# A minibinder against a BON domain sheet

The site on this bacterial BON domain-containing protein poses a mixed chemical problem. Its strands and loops expose aromatic rings and valines alongside histidine, arginine and aspartate. A binder has to cover nonpolar surface without leaving the neighbouring polar groups cut off from both water and hydrogen-bond partners.

Target sequence: MAADVEVRRMVLREIGKRHIDTSRLDVQVFHGVVYLRGTVSGMRGHDVDLKAEMEIIRRVLRQRPGVRDVVIDLIFR

Starting design, a helical minibinder of 93 residues: SGNEMARAVRARLVEMAERVERARSRREALEVVREGFGQEFRGLGRLPTARELERVFRAHRREVRRFPVFSRRDKRELLRALERLVEALRRVM

Here is the predicted structure of the unmutated complex.
Amino acid sequence: MAADVEVRRMVLREIGKRHIDTSRLDVQVFHGVVYLRGTVSGMRGHDVDLKAEMEIIRRVLRQRPGVRDVVIDLIFR
Amino acid sequence: SGNEMARAVRARLVEMAERVERARSRREALEVVREGFGQEFRGLGRLPTARELERVFRAHRREVRRFPVFSRRDKRELLRALERLVEALRRVM
């Protein structure tokens, strides 16, 4: 699924623009459905409301080409 | 969990099948599938042929079977939903 590979890459870029530590984030994409699993935390030196930030990210991603849905299954630390 | 992802993918396949089942014309049914599999038909300046649909559906079955996050039950339910869509298309082709 070449299109899903490109979607996954775009998702990682969009999340990477935020002040979130994604070292324990697992991104899977299947047929335009984006699955965000694992653990996210705030970057050092940044006080981030992780739940609010991930809801913004969900909204942004759903507007992107190739994204049909975003499923969040995360632990926030 | 993988259940939530599989559920979302299945729901989209079921919705496509339901729209095809309600379609009033072959063109309407094909537009549903072209839209739902839009990435697979990117750059195609026309509606897909039966052969092109068969190729895309065969590849999709293969991808469902190989996707490691999906449980055996997830795969069975996804393939059933895809087969419903395929059968709905056959009735109007």

All structures and binding outcomes here are computed predictions, not measurements. Each variant is built from and compared with the incumbent, the best design so far. Mutations are always in the binder, and target residues are labelled as such.

## Around the target's phenylalanine and histidine

The F37H variant is predicted to bind worse than the starting design. F37, in binder helix 2, rests against target H31. With histidine there, no reliable complex emerges, perhaps because a smaller, more polar ring makes a poorer packing partner.

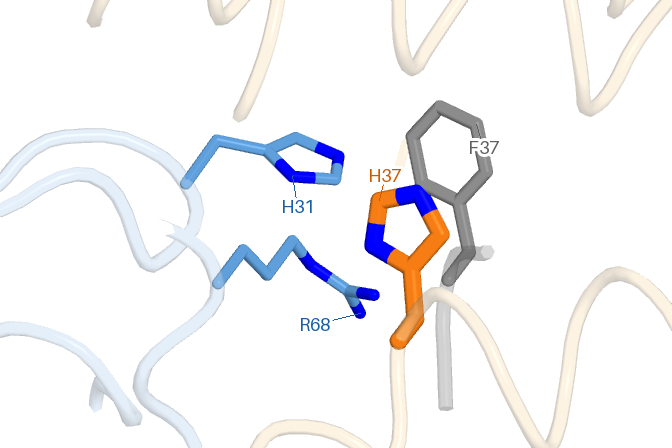
F37H beside target H31 and R68, with the old side chain in gray, the new one in orange and target residues in blue. The close-ups each come from a single predicted structure, whose polar contacts are dashed; only those that persist from model to model count as bonds in the text.

In the F67L variant, predicted recognition of the target is poorer. F67 reaches from a binder loop to target F30, and the leucine version has no well-defined binding mode. Leucine is still hydrophobic, so the ring's size or flatness probably matters.

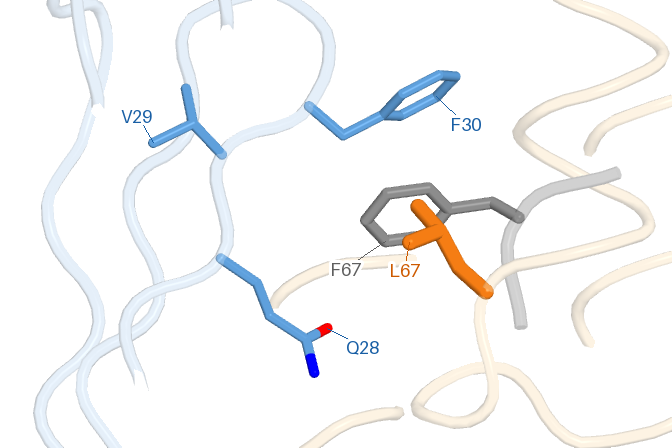
F67L with target Q28, V29 and F30.

The variant combining F37T and R42E is modelled as a weaker binder than the incumbent. It removes the ring lying against target H31 and reverses a loop charge that only grazes target A3 and E6. Its placement is uncertain. Losing F37 would fit the histidine result, but the two mutations are not separated.

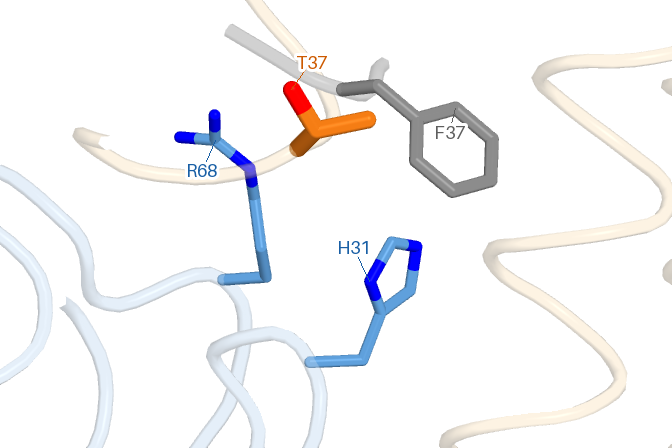
F37T with target H31 and R68.

With E63V, the design is expected to bind worse. Although charged, E63 in binder helix 3 lies against target M1 and F30, while the valine variant cannot be placed reliably. A short, branched side chain may lack the reach or suit the helix less well.

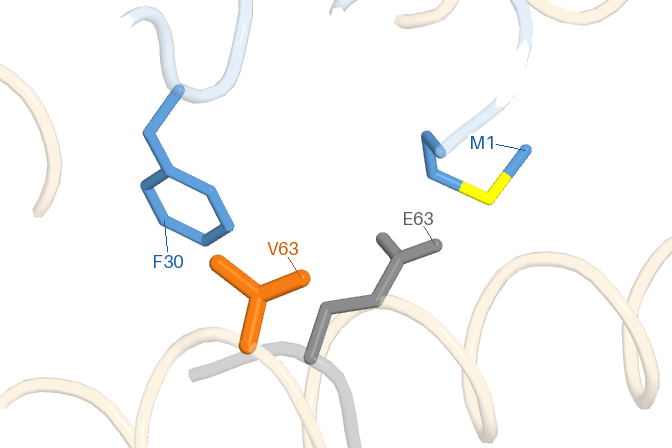
E63V with target M1 and F30.

In the variant carrying G2E and V9F, computed recognition is far poorer. The binder's G2 backbone hydrogen-bonds to target Y35, and V9 in helix 1 meets target F30 and V33. The mutated binder finds no convincing fit. A bulky ring could crowd the patch, or glutamate could restrict the loop backbone. The starting design remains the incumbent.

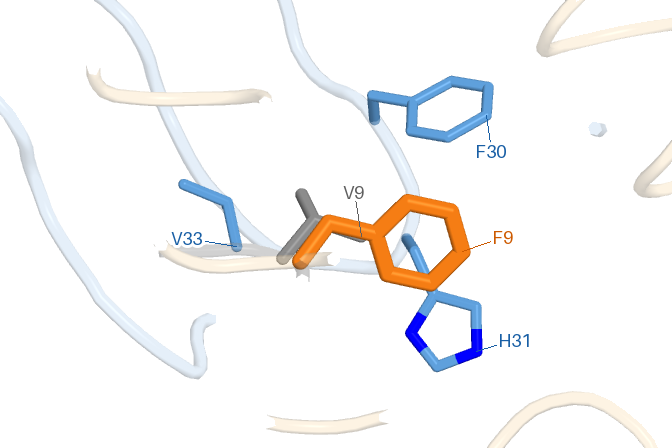
V9F with target F30, H31 and V33.

The variant with G38S and V64I is the stronger predicted binder and becomes the incumbent. Position 38 in helix 2 only brushes target R68 before and after. Position 64 in helix 3 stays against target F30, where isoleucine's extra carbon may fill space better, though neither mutation is tested alone. Elsewhere, binder E40 gains a hydrogen bond to target H31, and binder F67 reaches target V29.

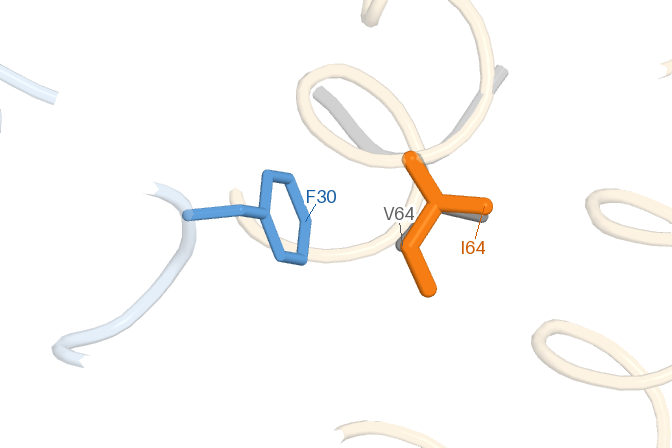
V64I with target F30.

## Along the binder's first helix

The M5Q variant is predicted to bind far worse. M5 lies across target V29, F30, V33 and Y35, and glutamine leaves the complex without a dependable arrangement. The two side chains are similar in length, so the likely cost is putting a polar amide on a largely nonpolar patch.

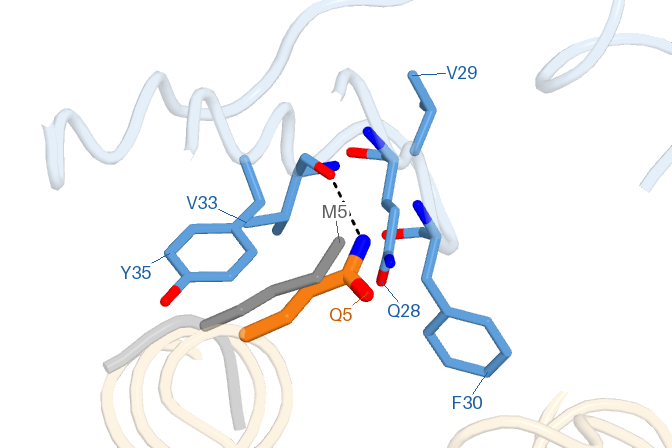
M5Q with target Q28, V29, F30, V33 and Y35.

In the L13F variant, modelled recognition is better, and the mutation is carried forward. Leucine makes no consistent target contact, whereas phenylalanine reaches target H31, plausibly adding ring-against-ring packing. That histidine also trades a hydrogen bond with binder E40 for one with binder H60, which shifts its packing from target F30 to target M1. Binder Q39 picks up target G66.

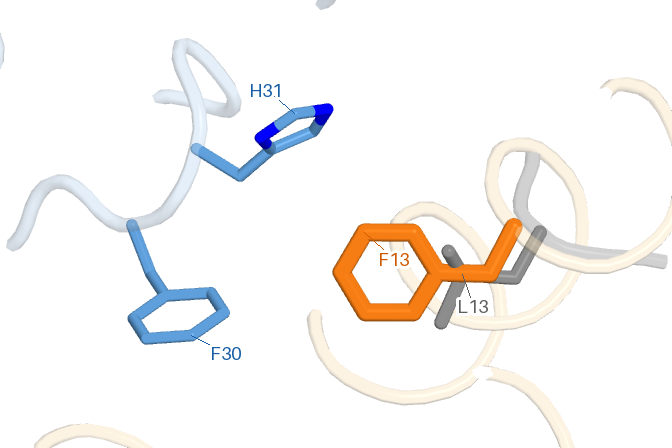
L13F with target F30 and H31.

The E4P variant is by far the stronger binder in the prediction and takes over as incumbent. Glutamate touches target V71; proline covers both target V71 and Y35, and binder N3 also settles against that tyrosine. Proline is often well tolerated in a helix's first turn, and here it may steady the backbone while offering the sheet a compact nonpolar ring.

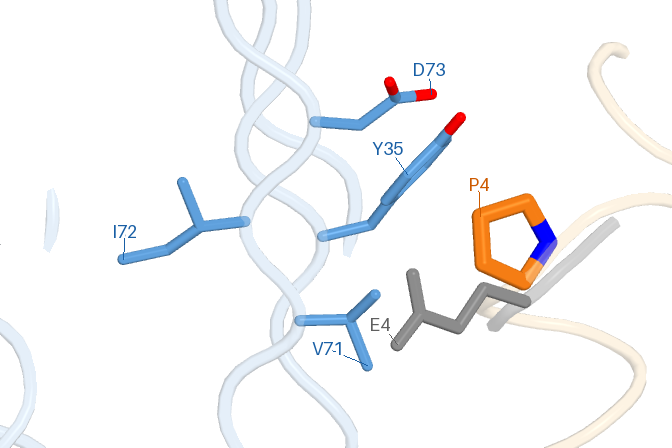
E4P with target Y35, V71, I72 and D73.

## Across the sheet and its flanking loops

With F67A, the design is expected to bind far worse. In the incumbent, F67 spans target Q28, V29 and F30, while alanine holds no lasting contact. Binder P4 also loses target V71, and binder V69 loses target Y35, although binder V9 gains target H31. The ring seems to help seat the binder beyond its own patch.

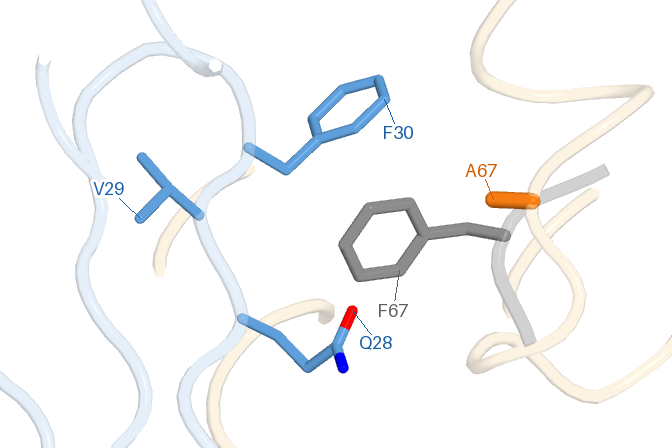
F67A with target Q28, V29 and F30.

In the variant combining V9I, G36A and R42G, predicted recognition is better, and all three mutations are kept. I9 retains target F30 and V33 and adds target H31. Position 36 in helix 2 goes from glancing contacts to a backbone hydrogen bond with target R68, possibly because alanine firms up the helix. Loop position 42 has no persistent contact either way. Binder R12 gains a hydrogen bond to target H31, and binder Q39 both packs against and hydrogen-bonds to target R68. The credit cannot be assigned to any one mutation.

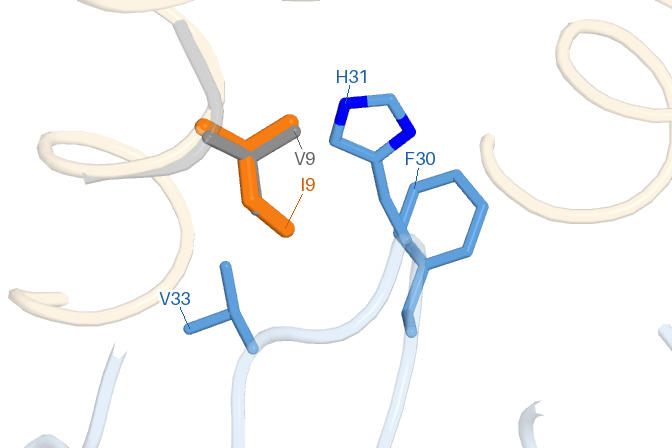
V9I with target F30, H31 and V33.

The V69D variant is modelled as a much weaker binder than this new incumbent. Valine in the binder loop leans on target Y35. Aspartate instead hydrogen-bonds to target Q28 and forms a salt bridge with target R37, but sits near the negative charge of target D26. Despite some new packing elsewhere, binder N3 loses target Y35 and binder P4 loses target V71. The polar gains apparently do not repay the repulsion and lost coverage.

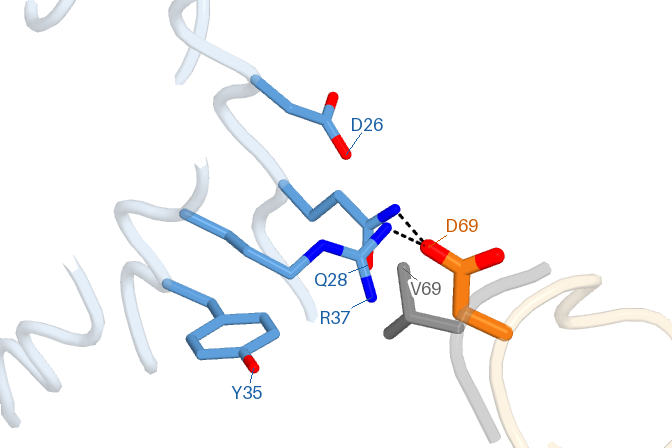
V69D with target D26, Q28, Y35 and R37.

With P4H, F13Q and E63H together, predicted binding is far worse. H4 still meets target Y35 and V71, and H63 keeps target F30 while adding target M1. However, Q13 no longer holds target H31, nor does binder I9, and binder N3 leaves target Y35. Binder E40 regains its hydrogen bond to target H31. Losing proline's rigidity and the F13 ring may both contribute, but the effects are entangled.

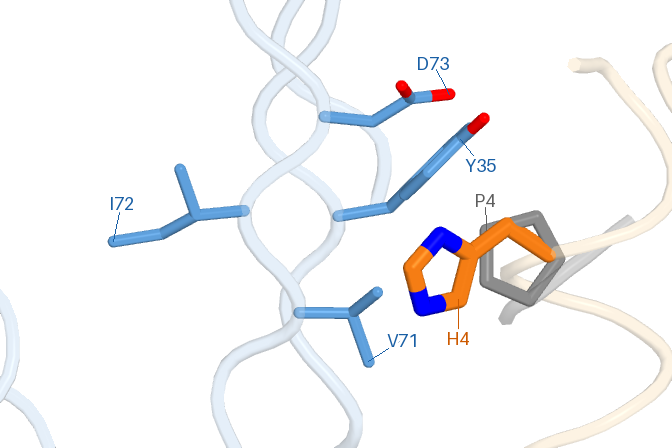
P4H with target Y35, V71, I72 and D73.

In the variant carrying E40F, L44V and V69S, computed recognition is far poorer. In the incumbent, E40 of helix 2 touches target M1 and forms a salt bridge with target R68, V69 contacts target Y35, and loop residue L44 has no regular target partner. The variant yields no trustworthy complex. Removing the charge pair and making position 69 polar are both plausible causes.

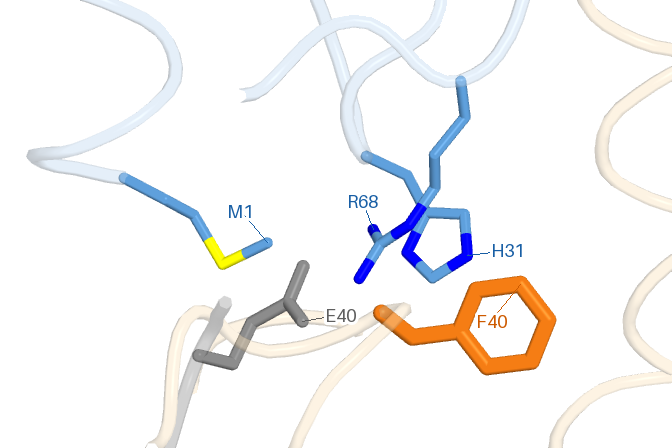
E40F, with the variant laid onto the earlier design's pose, beside target M1, H31 and R68.

The variant with R12A and F37L is much the weaker predicted binder. R12 in helix 1 hydrogen-bonds to target H31 and lies against both it and target R68, despite the latter's like charge. F37 also touches target H31. No clear binding mode remains, which suggests that trimming these side chains strips too much from around the histidine, though their shares are unknown.

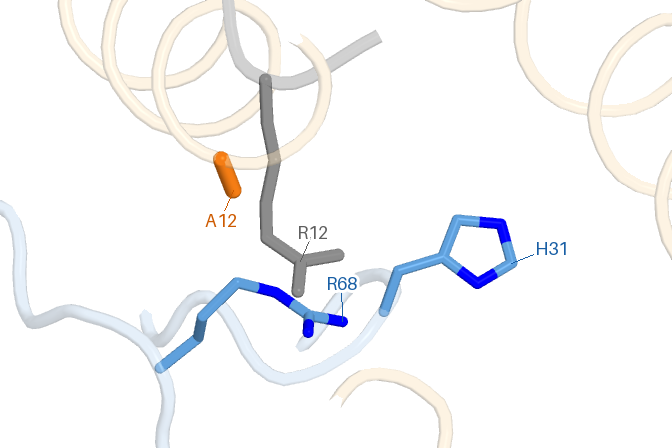
R12A with target H31 and R68.

With N3K and F67I, the design is expected to bind far worse. Loop residue N3 packs against and hydrogen-bonds to target Y35, whereas lysine finds no stable partner. I67 keeps target F30 but gives up target Q28 and V29. Binder P4, I9 and E40 also lose contacts, while binder S1 and M5 gain some. The result fits the other replacements of F67, although N3K may add to the loss.

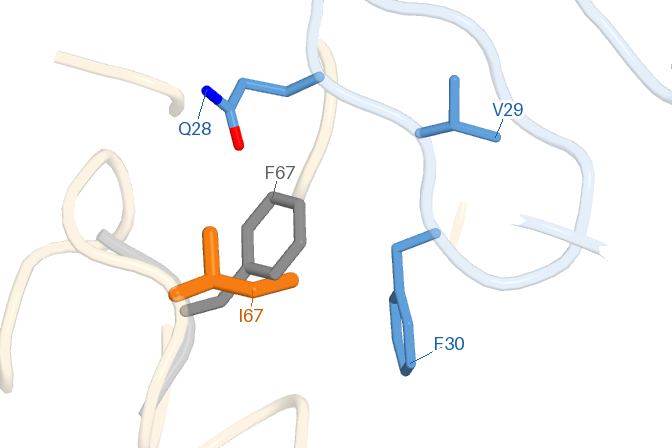
F67I with target Q28, V29 and F30.

## The whole interface

The best design overall is the incumbent established by V9I, G36A and R42G, which also carries E4P, L13F, G38S and V64I. It is predicted to bind far better than the start, and its interface is modelled with confidence.

Final sequence: SGNPMARAIRARFVEMAERVERARSRREALEVVREAFSQEFGGLGRLPTARELERVFRAHRREIRRFPVFSRRDKRELLRALERLVEALRRVM

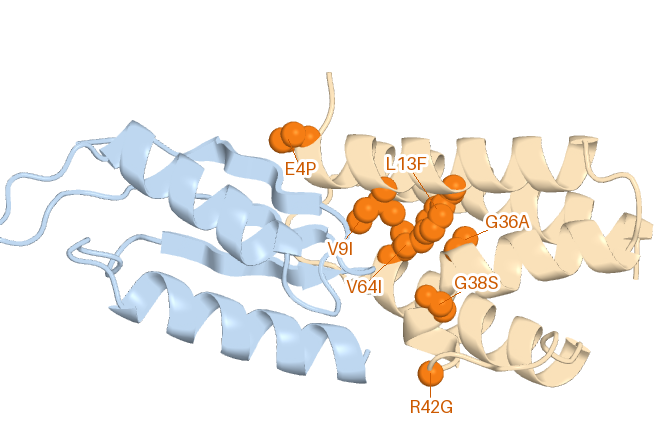
The final complex, with the target in pale blue, the binder in pale orange and side chains that differ from the start as orange spheres.

## What this target wants

The predictions favor nonpolar cover over target V29, F30, V33, Y35 and V71. On the binder, single mutations support proline at 4, methionine at 5, phenylalanine at 67 and valine at 69, along with glutamate over valine at 63. Isoleucines at 9 and 64 also fit, though each arrives with other mutations.

Around target H31, the models prefer phenylalanines at binder positions 13 and 37, accompanied by hydrogen bonds from binder R12 and H60. Polar contacts, not tested individually, complete the rim: binder N3 with target Y35, and binder Q39, E40 and the A36 backbone with target R68.

The predictions argue against polar side chains at binder positions 5 and 69, and against replacing F37 or F67 with smaller residues. They also caution against trading nonpolar packing for a salt bridge when the new acidic group would sit beside target D26.